# Reshaping a minibinder against fatty acid-binding protein-like 6

The target, fatty acid-binding protein-like 6 from scallops (Pectinidae), possibly a single domain: MASGSDVPADLEAIRNRFAGEWKLMNSEGLDEYLKFIGLNFLFRKVAGNASCTVIISVEENKVRLITKGPKTQDHAFNLNTEVDDSDPVGNEMTAVVTFEDGKLVTNSKPRNKSNAKVTKVTREVIAGVKGKPDEMIMTVEAGTLVMKRFFVKQN

The starting binder, 65 residues long: SALEARLRRELLKFVRIFFGEEYTEEDIEFLLRVLRREPGAKHGFMYIKIGEELLEEVKRERARQ

A model of the two together, with the target as the first chain:
């Protein structure tokens, strides 16, 4: 095997580890993150109480992420490829999705002049033991802020 | 009032971003449920009033369709 990433192997690993339906159970640092991106106290309370389900699949050599919150987002990504994207408040971003050390990683940066932050999102699956379901940990890093969201695999 | 108009613009902006442009009666009901837990927060009672007005607008639009 030549040096560099092996996209088909990465996609198979993603399919085996991440594919399925994941329900948000709790968050750490969410309020601080929402404050950082500019939401007032009341709006942070509304956002912090929302449910969220994420469906991950690998389809036609792409990683598909469906996020079902108050509104549904459905995105499919080629690994290692820059794509146009948006942050949660609508700022224009450039994103790259990679598979690194068994983790699904999204690096985003502003595409134009804005107050949007360079952001890294890391998704990691921890296999369940003793009858407990798998857990997925989503870590968001922006500046010095770290926010985590914890998901549990659904049947 | 100027304050009320500003708060309405802020609430509508949040609603459109968070719930989407096709936000529903159920979305506004969820928003109100959360706001009512914290009515004494800064501008809380005004956001509740504005949210109730928005709910009635959404209901009226559904009835016309």
């Amino acid at each position: 095997m030549a040096s560099g990433s092996d996209v088909p192997a990465d996609l198979e690993a993603i399919r085996n580890r991440f594919a399925g339906e994941w329900k948000l159970m709790n968050s750490e640092g969410l309020d601080e993150y929402l404050k950082f991106i500019g939401l007032n106290f009341l709006f942070r309370k509304v956002a912090g109480n929302a449910s969220c389900t994420v469906i991950i699949s690998v389809e036609e050599n792409k990683v598909r992420l469906i996020t079902k919150g108050p509104k549904t987002q459905d995105h499919a990504f080629n690994l290692n490829t820059e794509v146009d994207d948006s942050d949660p408040v609508g700022n224009e971003m450039t994103a790259v999705v990679t598979f690194e050390d068994g983790k699904l990683v999204t690096n985003s940066k502003p595409r134009n002049k804005s107050n949007a932050k360079v952001t890294k999102v890391t998704r990691e699956v921890i296999a369940g033991v003793k009858g407990k379901p798998d857990e997925m940990i989503m870590t968001v890093e922006a500046g010095t802020l770290v926010m985590k969201r914890f998901f549990v695999k659904q049947n | 009032s100027a304050l009320e108009a500003r708060l309405r613009r802020e609430l509508l902006k949040f609603v459109r971003i968070f719930f989407g442009e096709e936000y529903t009666e159920e979305d506004i009901e969820f928003l109100l449920r959360v706001l009512r837990r914290e009515p004494g927060a800064k501008h809380g009672f005004m956001y509740i009033k504005i949210g109730e007005e928005l709910l009635e607008e959404v209901k009226r639009e559904r009835a016309r369709q």

The site centered on a target helix bearing F41, L42, F43, K45, V46, A47 and N49. Around it lay target loop residues L39, N40, A50, P70, K71, P88 and V89, with G90 in a strand. Every structure and every verdict on binding here was computed, not measured.

## Helix 1 and its neighbors

The first variant changed F to M at position 14 and R to H at position 37, and predicted binding was much weaker. The binder's F14 had rested against target L39, F43 and V46, while its R37, in helix 2, had hydrogen-bonded to target N49. No reliable complex emerged, so the loss could reflect the missing ring, histidine's shorter reach, or both.

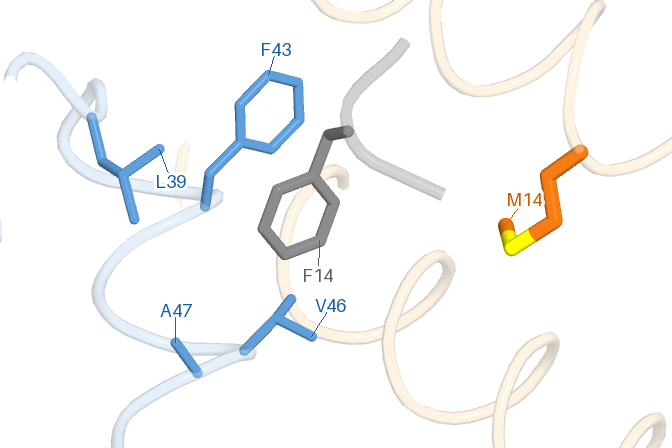
F to M at position 14, overlaid on the earlier pose near target L39, F43, V46 and A47, with the old side chain gray, the new one orange and target residues blue. Each close-up shows one of several predicted models, with close polar atoms joined by dashes; the text counts only contacts that most of the models share.

Changing L to F at position 11 weakened predicted binding. Both side chains touched target F43, and the binder's I17 gained a contact with target V89. The contacts did not explain the decline, though a rigid ring may have fitted less comfortably than leucine.

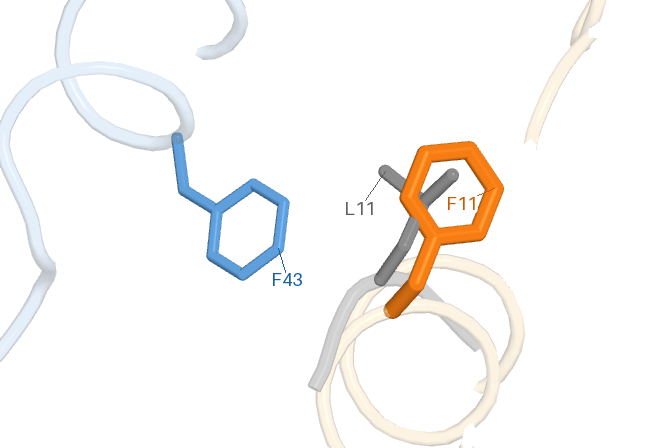
L to F at position 11, beside target F43.

With F to Y at position 14 and F to R at position 30, predicted binding fell sharply. The binder's F30 had covered target V46, N49 and A50 from helix 2. Both changes brought polar groups to largely nonpolar surfaces, a plausible cost, but the variant could not be placed with confidence.

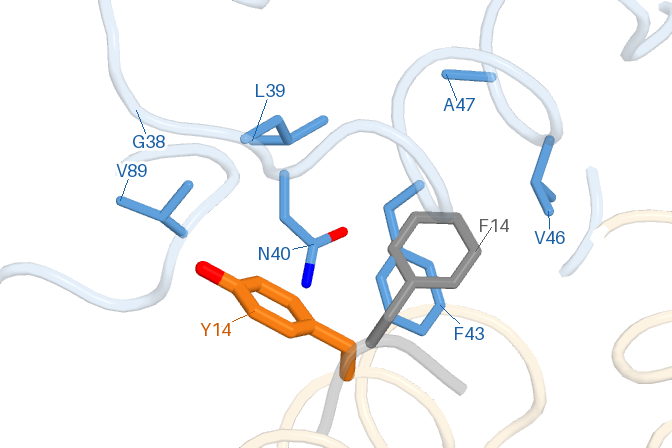
F to Y at position 14, among target L39, N40, F43, V46 and A47.

Next came F to H at position 14 and F to M at position 19, which gave far weaker predicted binding. The binder's M19 kept its predecessor's contact with target P70, but H14 reached only target F43. Binder F18 also left target V46, A50 and P70 for L39. New contacts, from binder E10 to target N40 and binder E38 to target K45, apparently could not offset the disturbed packing.

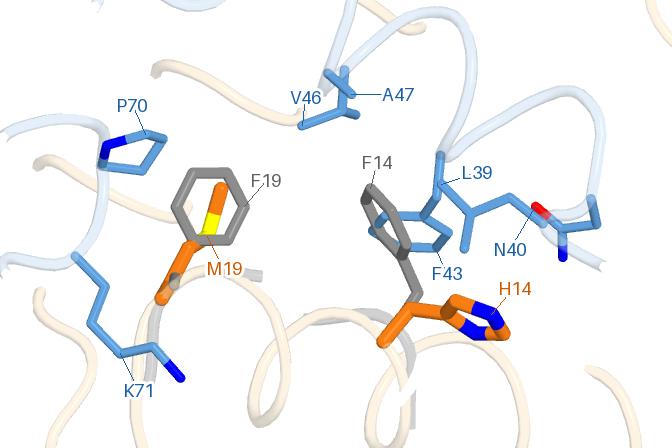
F to H at position 14 and F to M at position 19, near target L39, F43, V46 and P70.

## The loop and helix 3

A variant with E to D at position 38 and Y to L at position 47 was predicted to bind much more weakly. The binder's loop residue E38 had leaned on target F41. Its Y47, in helix 3, had hydrogen-bonded to target N40 and lain against L42 and F43. Leucine cannot make that bond and aspartate is shorter than glutamate, but without a dependable pose the cause stayed open.

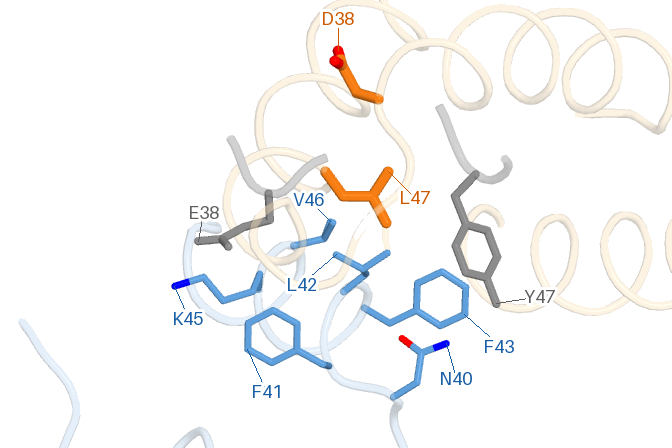
Y to L at position 47 and E to D at position 38, overlaid on the earlier pose near target N40, F41, L42 and F43.

## Helix 1 and the target's loops

Changing E to A at position 10 and F to W at position 18 left predicted binding about the same. The binder's A10 settled against target F43, which glutamate had only grazed. W18 kept target A47 but traded V46, A50 and P70 for target L34 and L39. Binder E38 gained target L42, while binder V34 lost target N49. Gains and losses may have balanced, and the starting design was retained.

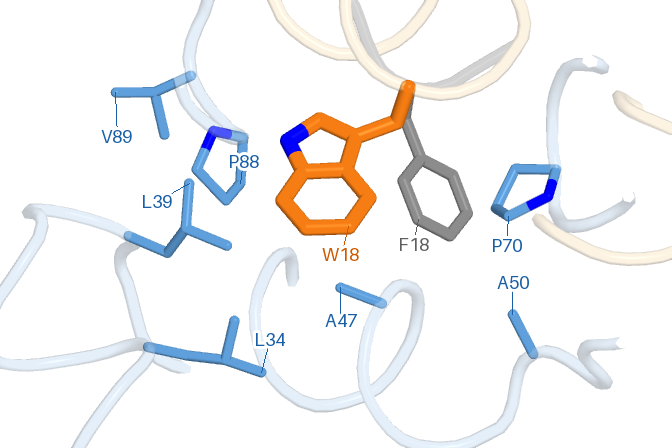
F to W at position 18, among target L34, L39, A47, A50 and P70.

Predicted binding dropped steeply with F to E at position 19 and R to Y at position 37. The first change put a charge where a ring had met target P70, and the second removed the arginine that bonded to target N49. Either could have been costly, and no trustworthy pose was available to separate them.

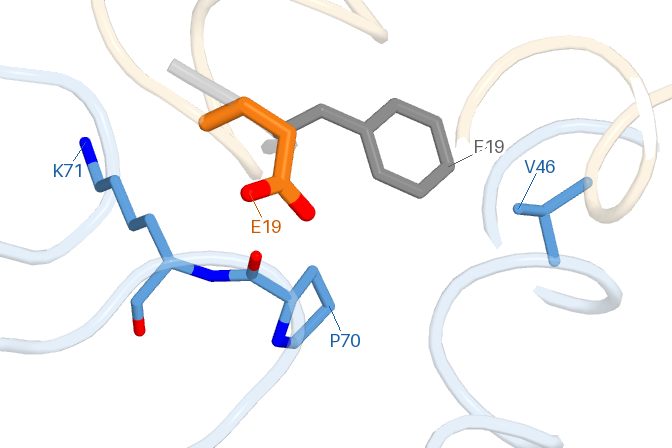
F to E at position 19, overlaid on the earlier pose near target V46, P70 and K71.

The change of I to N at position 17 made predicted binding stronger, and this became the best design so far. The binder's backbone there still hydrogen-bonded to target K71, and asparagine added a bond to the backbone of target P88. Binder E38 also gained contacts with target L42 and K45. These loops may accommodate a polar or compact residue more readily than branched, greasy isoleucine.

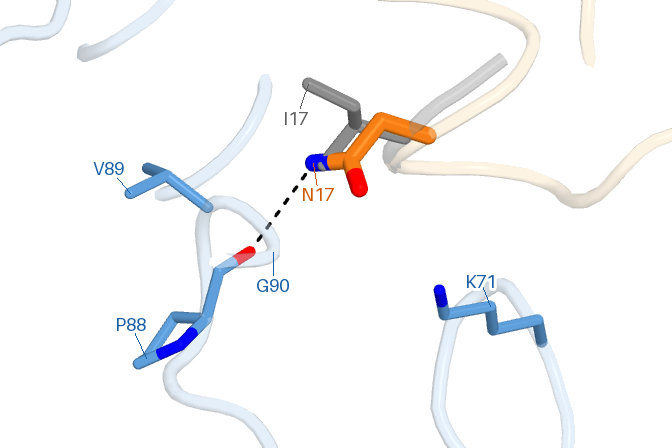
I to N at position 17, near target K71, P88, V89 and G90.

Predicted binding held steady after A to E at position 2. Neither residue made lasting contact with the target. The binder's N17 picked up a hydrogen bond to the backbone of target G90, to no evident benefit, and the change was not kept.

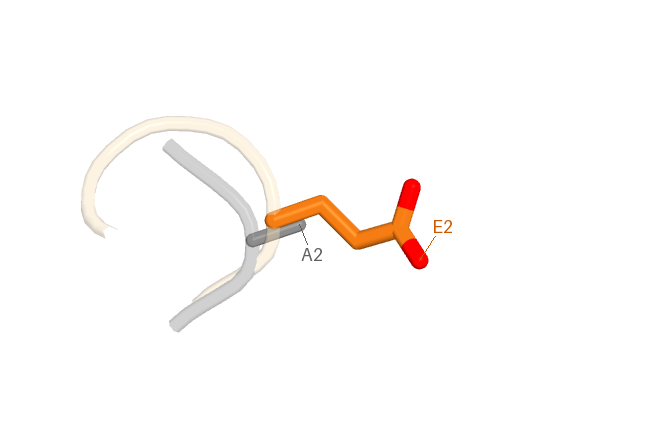
A to E at position 2, with no target residue close enough to draw.

## Along the target helix

Combining F to Y at position 14 with E to R at position 38 made predicted binding far weaker. The binder's Y14 touched target L39 as well as F43 and V46, and hydrogen-bonded to the F43 backbone. R38, however, kept only target F41, losing L42 and K45. Repulsion from that lysine or the cost of burying a hydroxyl might have been responsible. An added hydrogen bond did not guarantee a better design.

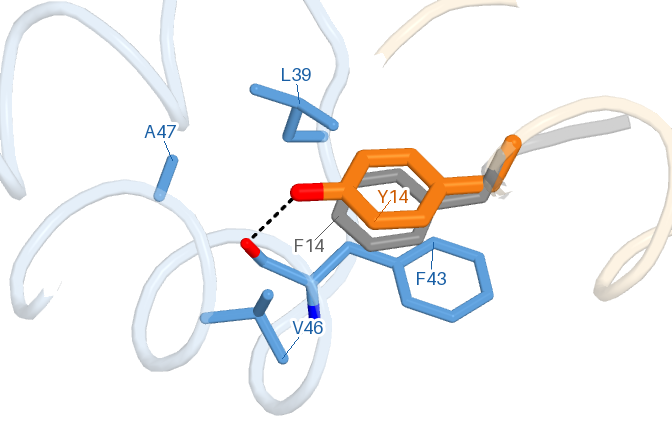
F to Y at position 14, beside target L39, F43, V46 and A47.

For E to Y at position 38 with H to N at position 43, predicted binding was stronger, and both changes were carried forward. The binder's Y38 met the same target residues as glutamate had: F41, L42 and K45. A ring could plausibly cover those nonpolar side chains and the lysine's carbon stem more fully. Binder position 43 had no persistent target contact either way, although its contribution could not be excluded.

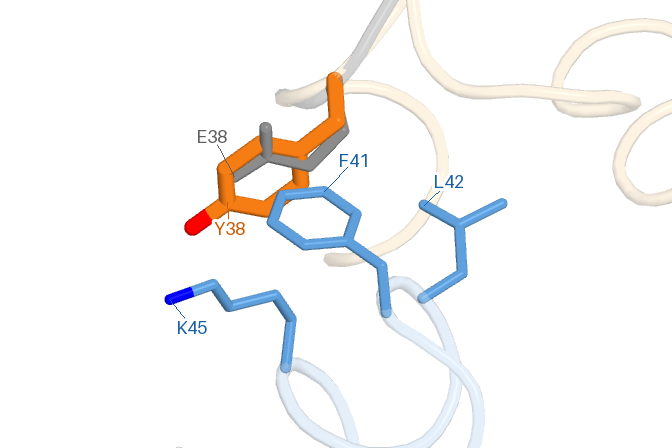
E to Y at position 38, against target F41, L42 and K45.

Changing E to S at position 10 and I to L at position 28 made little difference to predicted binding, and neither was kept. Serine, like glutamate, only brushed target F43, and binder position 28 stayed out of steady contact.

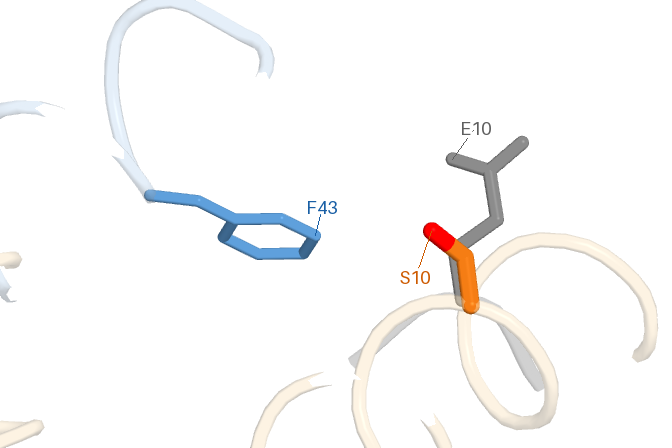
E to S at position 10, near target F43.

The variant with L to K at position 35 and A to L at position 41 had much weaker predicted binding. The binder's L35 had touched target L42, and its A41 had nestled against target F41 and L42. Charge on this oily patch or crowding in place of alanine could explain the result, though the complex was too uncertain to tell.

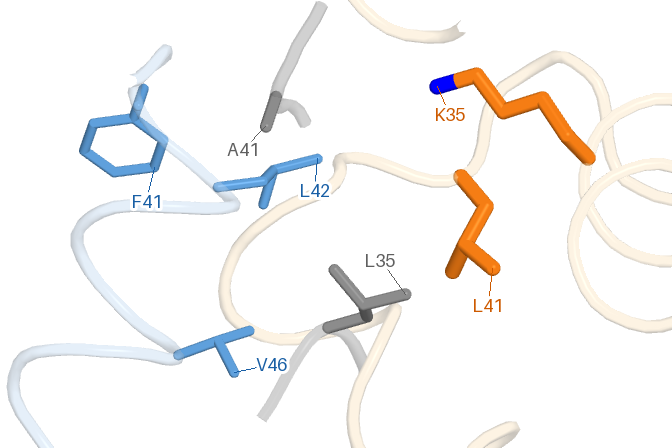
A to L at position 41 and L to K at position 35, overlaid on the earlier pose near target F41, L42 and V46.

## Helices 1 and 2

Changing N to G at position 17 and D to S at position 27 strengthened predicted binding, giving a new best design so far. The binder's N17 had by then been hydrogen-bonding to the backbones of target P88, V89 and G90 and resting on V89. Glycine gave all that up and kept only the backbone bond to target K71. Binder position 27 made no stable contact before or after. The contacts did not explain the gain, but they suggested that asparagine's extra bonds were dispensable.

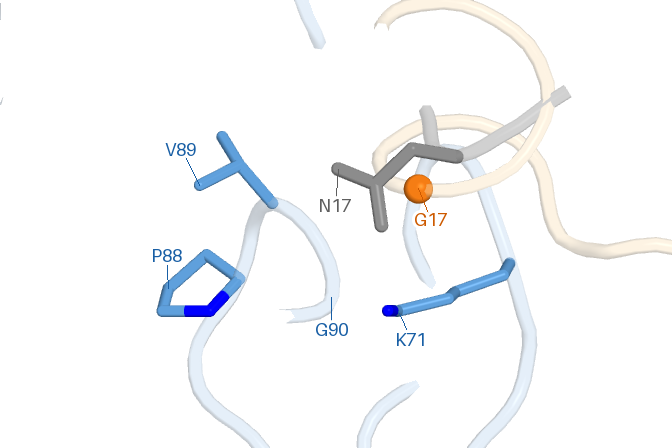
N to G at position 17, near target K71, P88, V89 and G90.

With F to W at position 14 and L to Q at position 35, the model predicted far weaker binding and found no convincing pose. Tryptophan may have been too bulky for the space by target L39, F43 and V46, or glutamine too polar for target L42.

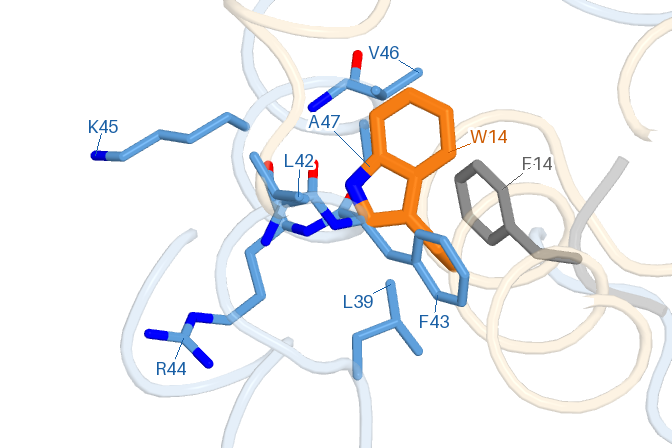
F to W at position 14, overlaid on the earlier pose near target L39, F43 and V46.

On its own, L to D at position 31 caused a large drop in predicted binding. The binder's L31 had lain against target V46, and the variant had no credible pose. Aspartate probably put a charge where water was excluded, and may also have destabilized helix 2.

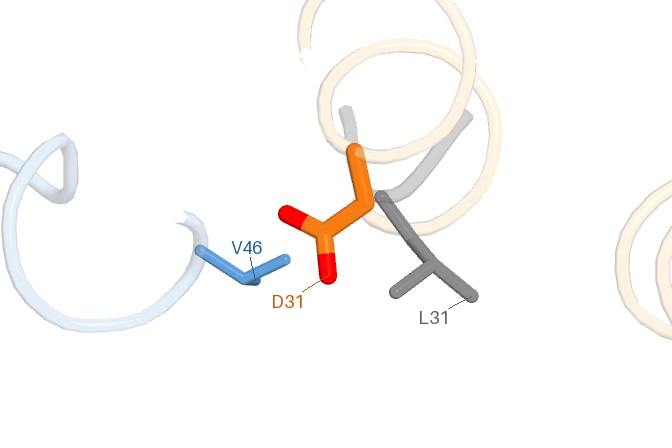
L to D at position 31, overlaid on the earlier pose beside target V46.

## The whole interface

The best design overall carried I to G at position 17, D to S at position 27, E to Y at position 38 and H to N at position 43. Its predicted binding was far stronger than the starting design's, and its interface was modelled with confidence.

Its sequence: SALEARLRRELLKFVRGFFGEEYTEESIEFLLRVLRRYPGAKNGFMYIKIGEELLEEVKRERARQ

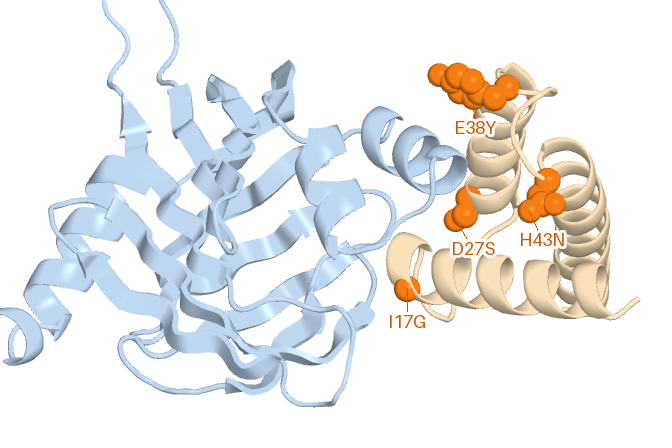
The final complex, with the target pale blue, the binder pale orange and side chains that differ from the start as orange spheres.

The predictions favored a nonpolar cover over the target helix. Binder L11, F14, F18, F19, F30, L31 and V34 surrounded target F43, V46 and their neighbors, while binder L35, A41 and aromatic Y38 lined the patch at target F41 and L42. Hydrogen bonds ran from binder R37 to target N49, from binder Y47 to target N40, and from the backbone of binder G17 to target K71. Position 17 did better with asparagine or glycine than with isoleucine.

The clearest changes to avoid were aspartate at binder position 31 and phenylalanine at 11. Every variant that replaced binder F14, L35 or R37 also had much weaker predicted binding, although each carried a second change. Overall, the predictions favored preserving those residues and keeping new charges off the nonpolar contacts.